The target is a DUF3861 domain-containing protein: MSYRYRITIEKLGPLQSHRQEEESLQFCADNHDPLLEIVKAIRAKRLLDMDRSASLAIGLKLLGEIVLEKRKDPLFAPLVLPIRNFTQQLKSLEPVSNTTKP

The starting binder is an antibody Fv: VH: EVQLVESGGGLVQPGRSLRLSCTASGFTLKKYNMDWVRQAPGKGLEWVAEIGKTEYYIHTEYAESVKGRFTISRDDSKSIVYLQMNSLRTEDTALYYCTREARDFERRSSLGAMDVWGKGTTVTVSS VL: DIQMTQSPSSVSASVGDRVTITCRASQSVLDFVNWYQQKPGKAPKLLIYKASTLFSGVPSRFSGSGSGTDFTLTISSLQPEDFASYFCQQDLLTPDTFGGGTKVEME

Predicted complex (target, then binder):
């Protein structure tokens, strides 16, 4: 089962200005995974703050889909196993729990 | 009918060159990754080279034993894949198969499995 | 490079037997393993791709299993036309590599 997403990037300006600019980019991406639920799962691990967790989750899944599709291309082939291994390690992290933490 | 027909094999002396051709019919060649696989007499299968489907650019890859000596190429307008074999050695003696990699039509990607094979063309390298 | 170690190298069997052939990869290939059948004097033909998916037109007595490094091809009830050589292949990473083959021959 594939999911279709519309991804929008809006340029807000220089990091310290906080003003919103008019530039934006929209594109569609198909993915076999439920990206929004993956974002929630990564956030629950508390490895990173909320925004960086979403960035990690989305970036990993978008890149991983392309890398696996293009796994025979020498440009992408070196990334197949490292991305798979990182994804497995990330998934194996348990959500933060206050009752079992040493 | 989907077919691959190899030609260009023969008997040659070490150090010489041959060019193999693989004529494809019954499918749109440019949409498929294509490979050469060889089989020495009485031996198993050895992958030789791969050429990627025609998209933005075309990748090629080679077995270490042939790298620098063999060149795979394609002419999609003629539906032909080539294998240029230079500096031939006796260990290159084999039956050479042209193969098509299967596609996942839903994902529009190669599966890597070789779903169509030609009959092969024999290359014999001896003095 | 990923080595595919196939065993046994040969097996003697009778019609109706269950035949099991294994391949071991030198490192994980996920489920990117294919199986081929080759009869004497003929080109190989695809049986199984993606470790366990039966190729179109292949009889259901053929099945594949495994992931990671250990893979198995099974013929549930050997038929006379199944006496042939069988090869596994990984296609995760270039160079694609084949197992050494297993000859299934009449006892």
């Amino acid at each position: 089962m594939s999911y279709r997403y519309r991804i929008t990037i809006e340029k807000l300006g220089p990091l310290q200005s906080h003003r919103q600019e008019e530039e934006s980019l929209q594109f569609c991406a198909d993915n076999h995974d439920p990206l929004l639920e993956i974002v929630k799962a990564i956030r629950a691990k508390r490895l990173l703050d909320m925004d960086r967790s979403a960035s990690l989750a989305i970036g990993l899944k978008l890149l991983g889909e392309i890398v696996l599709e293009k796994r025979k291309d020498p440009l992408f082939a070196p990334l197949v196993l490292p991305i798979r291994n990182f994804t497995q390690q990330l998934k194996s992290l348990e959500p933060v729990s206050n009752t079992t933490k040493p | 009918e989907v077919q691959l027909v190899e030609s260009g094999g023969g008997l040659v002396q070490p150090g010489r060159s041959l060019r193999l051709s693989c004529t494809a019919s019954g499918f749109t060649l440019k949409k498929y990754n294509m490979d050469w696989v060889r089989q020495a007499p009485g031996k198993g299968l050895e992958w030789v080279a791969e050429i990627g489907k025609t998209e933005y650019y075309i990748h090629t890859e080679y077995a270490e034993s042939v790298k620098g000596r063999f060149t795979i190429s394609r002419d999609d307008s003629k539906s032909i894949v080539y294998l240029q074999m230079n500096s031939l050695r006796t260990e290159d003696t084999a039956l050479y198969y042209c193969t098509r990699e299967a596609r996942d039509f839903e994902r529009r990607s190669s599966l890597g499995a070789m779903d169509v094979w030609g009959k092969g063309t024999t290359v014999t390298v001896s003095s | 490079d990923i080595q595919m170690t196939q065993s046994p190298s040969s097996v003697s069997a009778s019609v109706g037997d269950r035949v099991t052939i294994t391949c071991r990869a030198s490192q994980s290939v996920l489920d990117f393993v294919n199986w081929y059948q080759q009869k004497p004097g003929k080109a190989p033909k695809l049986l199984i791709y993606k470790a366990s998916t039966l190729f179109s037109g292949v009889p259901s007595r053929f099945s594949g299993s495994g992931s990671g490094t250990d893979f198995t091809l099974t013929i549930s009830s050997l038929q006379p036309e199944d006496f042939a050589s069988y090869f596994c292949q990984q296609d995760l990473l270039t160079p694609d590599t084949f197992g050494g083959g297993t000859k299934v021959e009449m006892e």

Numbering runs sequentially along each chain, with binder residues marked heavy or light. Nothing here has been assayed: structures and binding effects alike are model predictions.

The site centres on a charged stretch of the target: Glu69, Lys70, Arg71, Lys72 and Asp73. Around it, target Leu68, Pro74, Val80 and Leu81 offer nonpolar surface, with His32 and Arg84 nearby. At the start, heavy CDR-H2 meets target Lys70 and Lys72 through Pro74, while CDR-H3 reaches His32. The light chain covers target Leu68, Val80 and Leu81, and pairs aspartates with Arg71 and Lys72. Each candidate is compared with the baseline, the best design so far.

## Candidate 1

Problem: What happens with lysine in place of light Ser28 (CDR-L1) and isoleucine in place of light Leu92 (CDR-L3)?

Solution: Predicted affinity holds level, and the baseline stays. In a shifted pose, light Ile92 rests against target Leu68 instead of Val80, and the light Lys28 backbone hydrogen-bonds to target Arg84. One nonpolar contact seems to stand in for another.

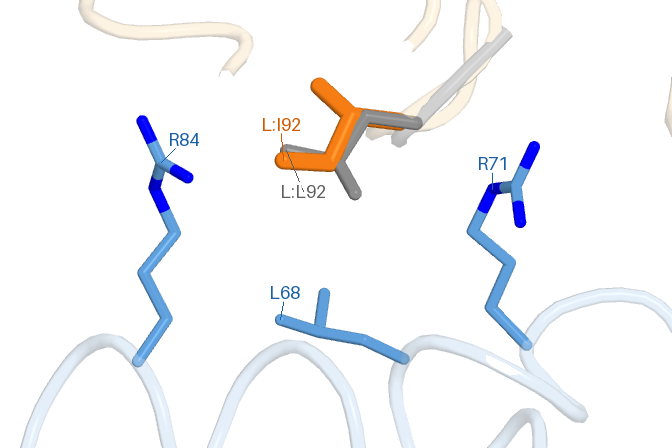
Isoleucine (orange) in place of light Leu92 (gray), with target Leu68, Arg71 and Arg84 (blue), the old binder overlaid on the new pose. Dashes in these pictures mark polar contacts in a single prediction; some don't hold up in repeat predictions, and the text doesn't count them.

## Candidate 2

Problem: In CDR-H2, what follows from tryptophan in place of heavy Glu50 and threonine in place of heavy Glu55?

Solution: The modelled interaction is about as strong. Heavy Trp50 only grazes target Lys72, and heavy Thr55 trades the salt bridge to target Lys70 for contact with Pro74. As the binder shifts, heavy Lys53 pairs with target Asp73, perhaps compensating.

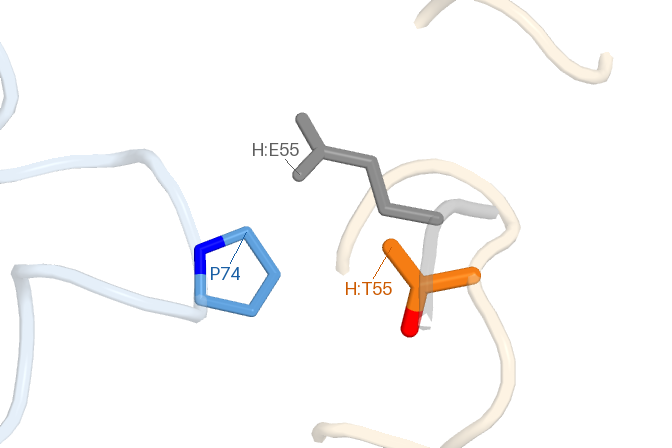
Threonine in place of heavy Glu55 beside target Pro74, in the new pose.

## Candidate 3

Problem: How does CDR-L1 fare with phenylalanine in place of light Ser28 and tyrosine in place of light Phe32?

Solution: Expected binding is essentially unchanged. Tyrosine keeps an aromatic ring against target Leu68 and Arg71. Light Phe28 adds contact with target Arg84, without evident benefit.

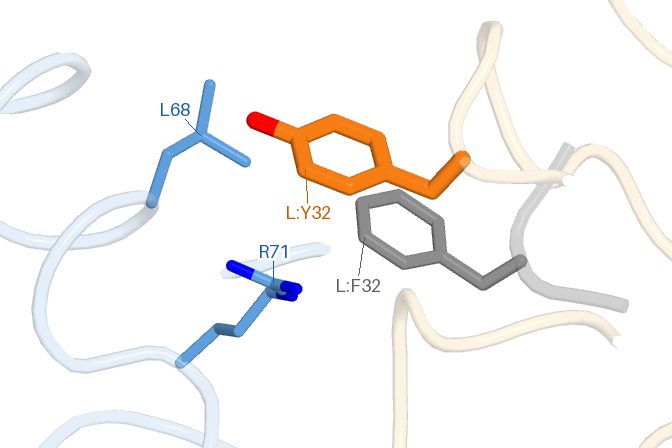
Tyrosine in place of light Phe32, with target Leu68 and Arg71.

## Candidate 4

Problem: What about arginine in place of light Phe32 and tyrosine in place of light Leu93 (CDR-L3)?

Solution: Predicted affinity falls, and the binder cannot be placed reliably. In the baseline, light Phe32 lies against target Leu68 and Arg71, and light Leu93 against target Val80 and Leu81. A positive charge plausibly sits poorly beside a leucine and another arginine, though the bulky tyrosine may contribute.

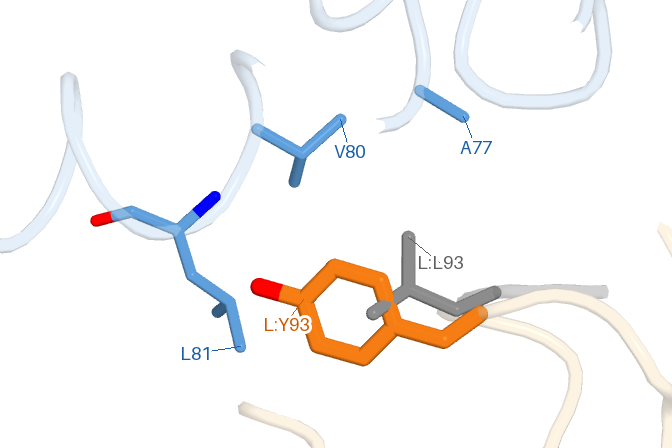
Tyrosine in place of light Leu93, overlaid on the earlier pose with target Ala77, Val80 and Leu81.

## Candidate 5

Problem: What comes of glutamate in place of heavy His59 (CDR-H2) and glutamine in place of light Asp91 (CDR-L3)?

Solution: The complex is predicted to be about as stable. Light Gln91 loses the salt bridge to target Arg71 but keeps the backbone hydrogen bond. Heavy Glu59 retains target Pro74 while releasing Lys72 and Asp73. In the shifted pose, a salt bridge from heavy Arg107 to target Glu69 may offset the losses.

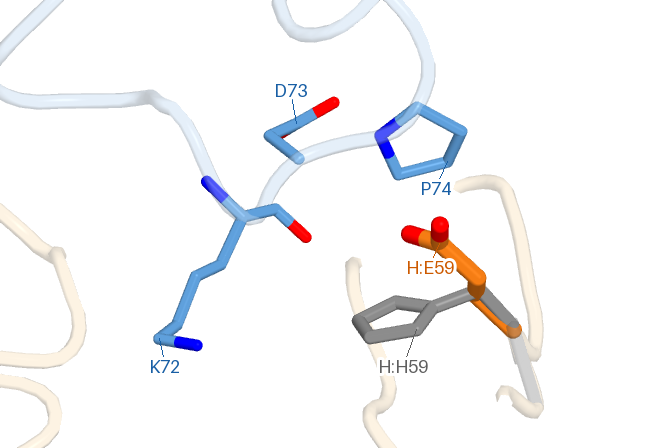
Glutamate in place of heavy His59, with target Lys72, Asp73 and Pro74 in the new pose.

## Candidate 6

Problem: How does binding respond to aspartate in place of heavy Glu55 and tyrosine in place of light Leu93?

Solution: Predicted affinity hardly moves. Heavy Asp55 still pairs with target Lys70 but approaches the like-charged Glu69. Light Tyr93 leaves target Val80 and just brushes Leu81. The pose adjusts, and new contacts, including a salt bridge from heavy Lys53 to target Glu69, may make up the difference.

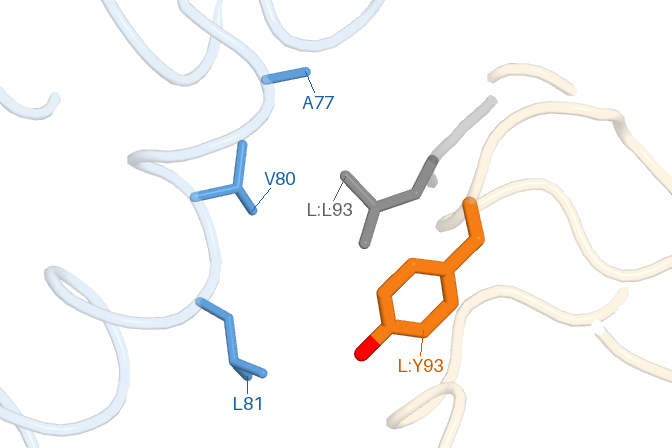
Tyrosine in place of light Leu93, with target Ala77, Val80 and Leu81.

## Candidate 7

Problem: What if serine in place of heavy Gly112 (CDR-H3) accompanies tyrosine in place of light Leu93?

Solution: This is expected to be a weaker binder, and its placement is uncertain. Heavy Gly112 lightly touches target Arg71, and a side chain there could crowd the loop or restrict its backbone. Candidate 6 tolerates the tyrosine, so suspicion falls on the serine or the combination.

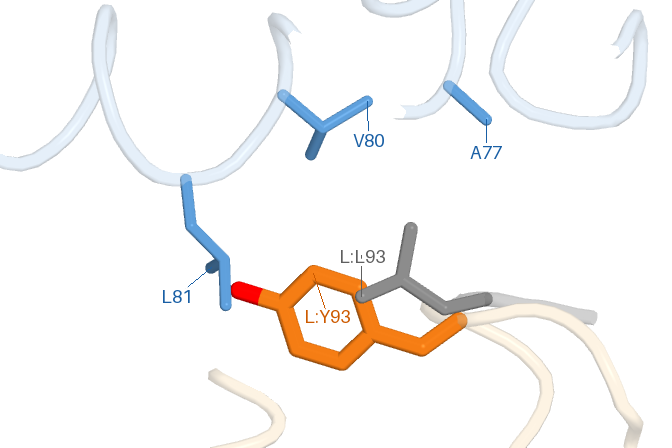
Tyrosine in place of light Leu93, superimposed on the earlier pose near target Ala77, Val80 and Leu81.

## Candidate 8

Problem: What is the effect of leucine in place of heavy Tyr57 (CDR-H2) and aspartate in place of light Phe32?

Solution: The modelled interaction gets weaker, with no dependable structure to inspect. Leucine's side chain cannot supply tyrosine's hydrogen bond to target Asp73. Aspartate might attract target Arg71, but it lacks the ring that covers Leu68. Either loss could matter.

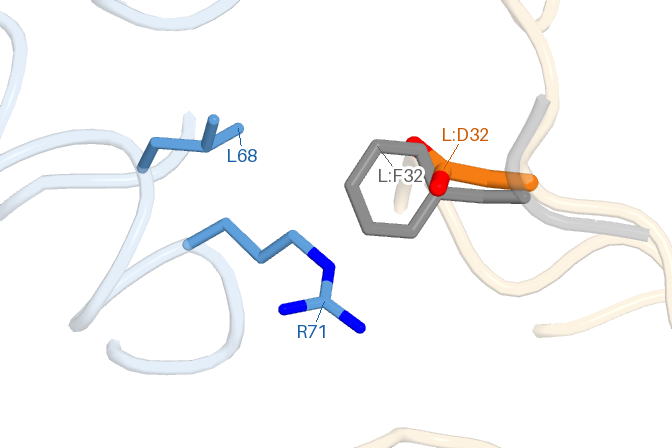
Aspartate in place of light Phe32, overlaid on the earlier pose with target Leu68 and Arg71.

## Candidate 9

Problem: How does the design fare with glutamine in place of heavy Glu50 and tyrosine in place of light Asp91?

Solution: The pair is predicted to destabilize the complex, leaving the new contacts unresolved. Acids beside target Lys72 and Arg71 disappear together. Candidates 2 and 5 each tolerate losing one of these, so the combined loss or tyrosine's bulk is the likelier cause.

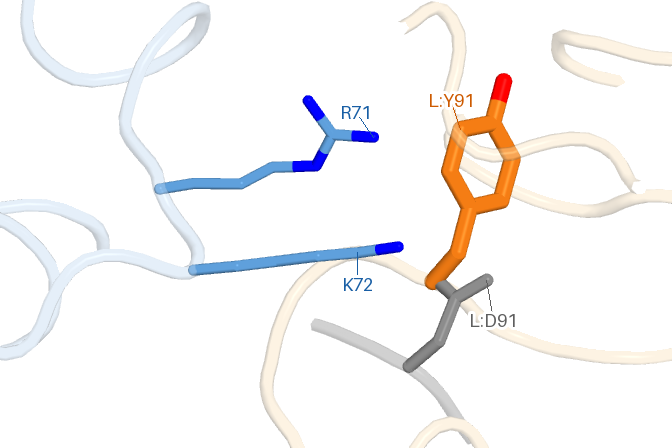
Tyrosine in place of light Asp91, with target Arg71 and Lys72.

## Candidate 10

Problem: What happens with serine in place of heavy Lys30 (CDR-H1) and arginine in place of light Asp31 (CDR-L1)?

Solution: Predicted affinity rises, and both substitutions enter the baseline. Neither old residue has a steady target contact, nor does the serine, but the long light Arg31 reaches target His32. The pose shifts: heavy His59 hydrogen-bonds to the target Lys72 backbone, heavy Arg107 settles against target Glu69, and heavy Tyr57 moves from target Asp73 to Pro74. Heavy Glu55 loses its salt bridge. The new arginine is the more visible explanation, although its effect is not isolated.

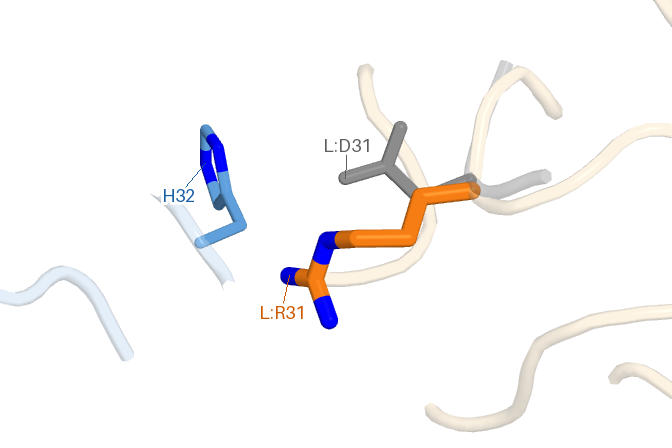
Arginine in place of light Asp31 beside target His32, in the new pose.

## Candidate 11

Problem: What follows from lysine in place of heavy Arg107 (CDR-H3) and glutamate in place of light Arg31?

Solution: A weaker binder is expected. Heavy Lys107 still touches target Glu69 but lacks arginine's salt bridges to Asp30 and Glu69, so keeping a charge need not keep its partners. Light Glu31 also lets go of target His32.

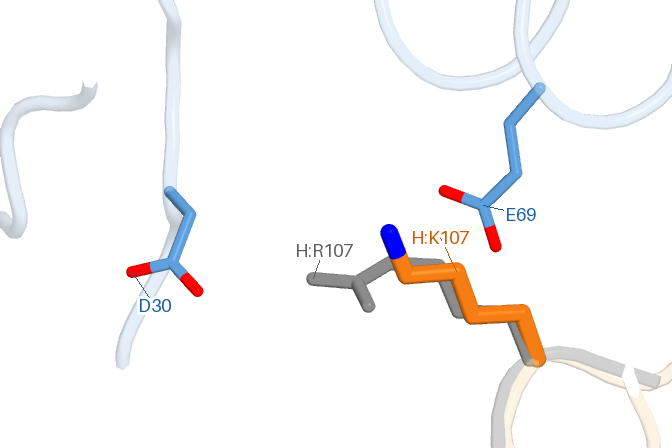
Lysine in place of heavy Arg107, with target Asp30 and Glu69.

## Candidate 12

Problem: What about aspartate in place of heavy His59 and asparagine in place of light Leu92?

Solution: Predicted affinity falls sharply, and no trustworthy pose emerges. Polar asparagine is probably a poor replacement for leucine against target Val80. The short aspartate may also forfeit histidine's contacts with target Pro74 and the Lys72 backbone, although candidate 5 shows that a longer acid can be accommodated.

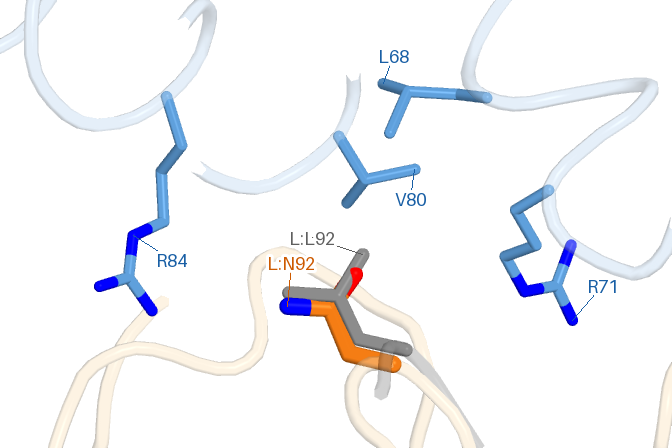
Asparagine in place of light Leu92, overlaid on the earlier pose with target Leu68, Arg71, Val80 and Arg84.

## Candidate 13

Problem: How does binding respond to tryptophan in place of heavy Arg107 and histidine in place of light Arg31?

Solution: The modelled interaction gets much weaker, and the binding geometry is uncertain. Tryptophan cannot form the old salt bridges to target Asp30 and Glu69. Histidine, shorter than arginine and mostly neutral, may fail to reach target His32.

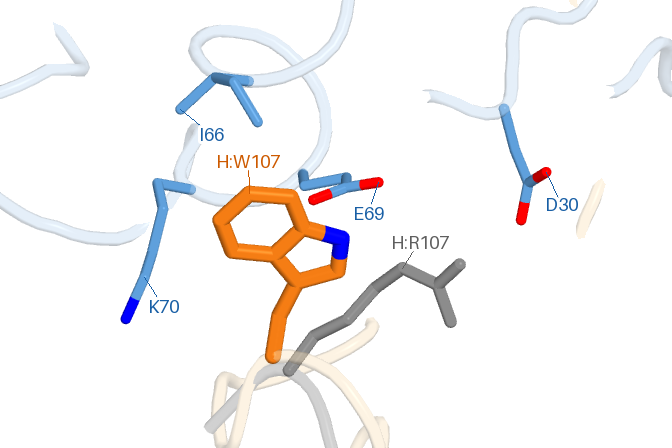
Tryptophan in place of heavy Arg107, overlaid on the earlier pose with target Asp30, Ile66, Glu69 and Lys70.

## Candidate 14

Problem: What comes of arginine in place of heavy Gly52 (CDR-H2) and leucine in place of light Phe32?

Solution: Predicted stability stays about the same. Unlike glycine, heavy Arg52 reaches target Lys72 and hydrogen-bonds to its backbone, but like charges draw close and the bond from heavy His59 disappears. Light Leu32 keeps target Arg71 while losing Leu68. Gains and losses appear to cancel.

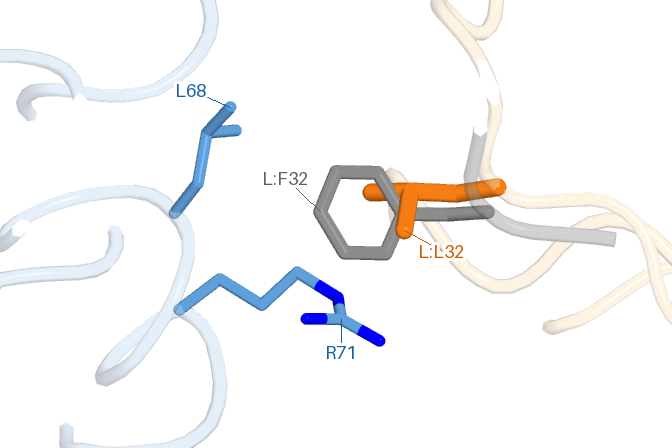
Leucine in place of light Phe32, with target Leu68 and Arg71.

## Candidate 15

Problem: What if tryptophan in place of heavy Arg107 comes with asparagine in place of light Asp91?

Solution: Expected affinity is little changed. Both positions give up salt bridges, but heavy Trp107 lies against target Ile66 and Glu69, its backbone bonding to Lys70, and light Asn91 hydrogen-bonds to target Arg71. Light Arg31 and light Lys50 now pair with target Glu69. Candidate 13 may therefore suffer from losing both arginines at once.

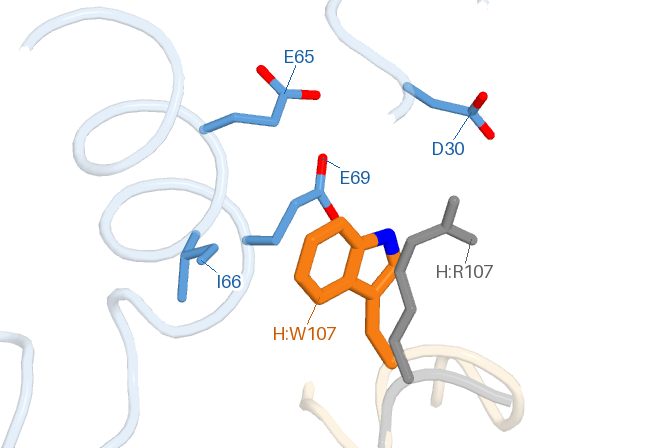
Tryptophan in place of heavy Arg107, with target Asp30, Glu65, Ile66 and Glu69.

## Candidate 16

Problem: What is the effect of asparagine in place of heavy Thr54 (CDR-H2) and tyrosine in place of light Asp96 (CDR-L3)?

Solution: Together they are predicted to stabilize the complex, and both join the baseline. Heavy Asn54 hydrogen-bonds to target Asp73, where threonine makes no lasting contact. Light Tyr96 leans on target Lys72 instead of forming a salt bridge, while heavy Glu101 picks up that charge, possibly covering the loss.

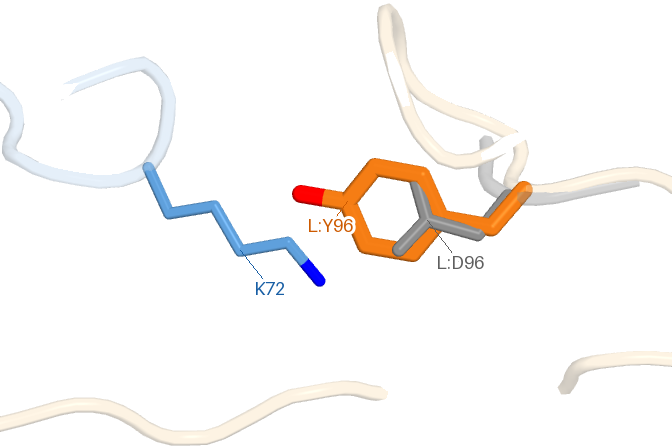
Tyrosine in place of light Asp96, with target Lys72.

## Candidate 17

Problem: How does CDR-L1 fare with isoleucine in place of light Gln27 and glutamine in place of light Arg31?

Solution: Predicted affinity falls. Neither new residue engages the target steadily. Gone are the hydrogen bond from light Gln27 to target Arg84 and the contacts of light Arg31, which in this baseline include a hydrogen bond to target His32 and a salt bridge to Glu65. Heavy Tyr57 regains target Asp73, apparently too little to compensate.

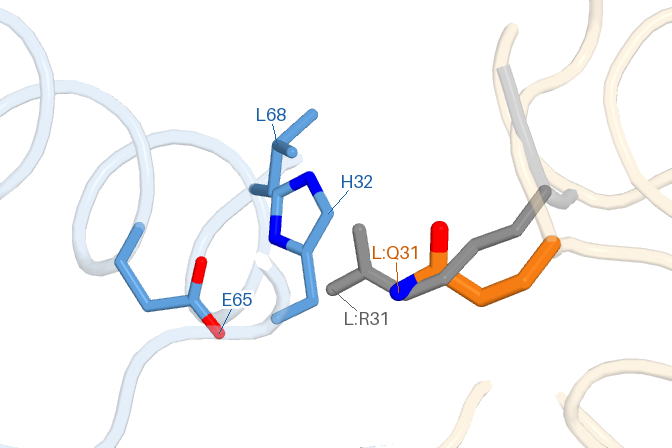
Glutamine in place of light Arg31, with target His32, Glu65 and Leu68.

## Candidate 18

Problem: In CDR-L3, what follows from valine in place of light Leu93 and aspartate in place of light Tyr96?

Solution: The modelled interaction gets stronger, and both substitutions are kept. The smaller valine still covers target Val80 and Leu81. Light Asp96 restores its salt bridge to target Lys72 as heavy Glu50 and Glu101 release theirs. Heavy Tyr57 hydrogen-bonds to target Asp73, and heavy Ser110 meets target Lys72. The tyrosine from candidate 16 thus looks dispensable, though neither substitution here can claim the gain alone.

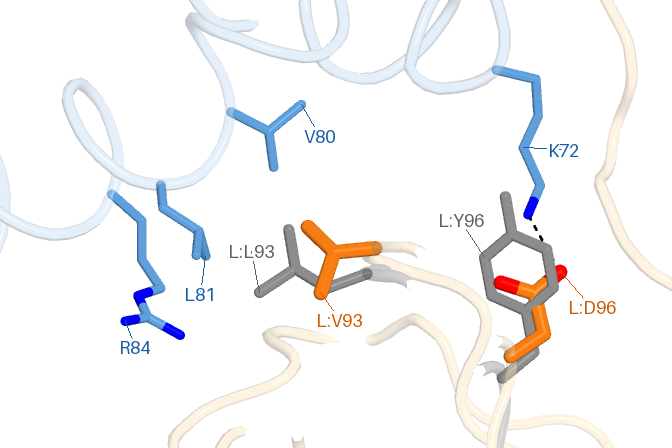
Valine in place of light Leu93 and aspartate in place of light Tyr96, with target Lys72, Val80, Leu81 and Arg84.

## What the predictions favor

Candidate 18 is the best design overall and is expected to be a much stronger binder than the start. It differs by heavy Ser30, heavy Asn54, light Arg31 and light Val93: VH: EVQLVESGGGLVQPGRSLRLSCTASGFTLSKYNMDWVRQAPGKGLEWVAEIGKNEYYIHTEYAESVKGRFTISRDDSKSIVYLQMNSLRTEDTALYYCTREARDFERRSSLGAMDVWGKGTTVTVSS VL: DIQMTQSPSSVSASVGDRVTITCRASQSVLRFVNWYQQKPGKAPKLLIYKASTLFSGVPSRFSGSGSGTDFTLTISSLQPEDFASYFCQQDLVTPDTFGGGTKVEME

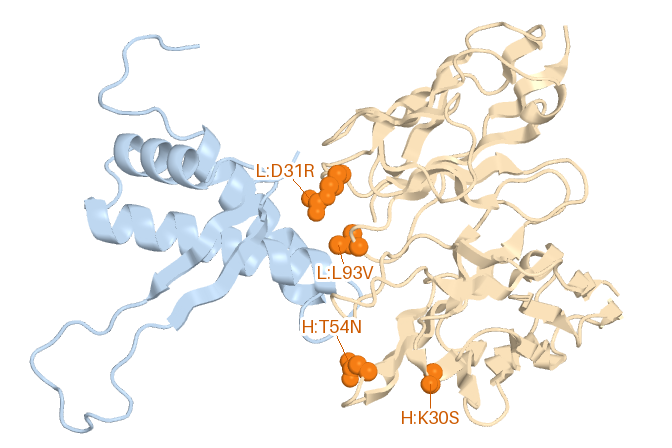
The final complex, with the target pale blue, the binder pale orange and side chains that differ from the start as orange spheres.

The predictions favor matching the target's charges locally. Light Asp91 and Asp96 suit target Arg71 and Lys72, although an amide at light 91 is tolerated. Heavy Arg107 suits target Glu69, with light Arg31 reaching target His32. Target Asp73 takes hydrogen bonds from heavy Asn54 and Tyr57, while light Gln27 offers a polar partner to target Arg84.

They also favor nonpolar cover from the light chain: an aromatic ring or leucine at light 32, by target Leu68 and Arg71, and aliphatic side chains at light 92 and 93, over target Val80 and Leu81.

They argue against a charge at light 32, asparagine at light 92, tyrosine at light 91, serine at heavy 112 and giving up light Arg31, especially together with heavy Arg107. Because every candidate pairs two substitutions, each of these preferences remains an inference.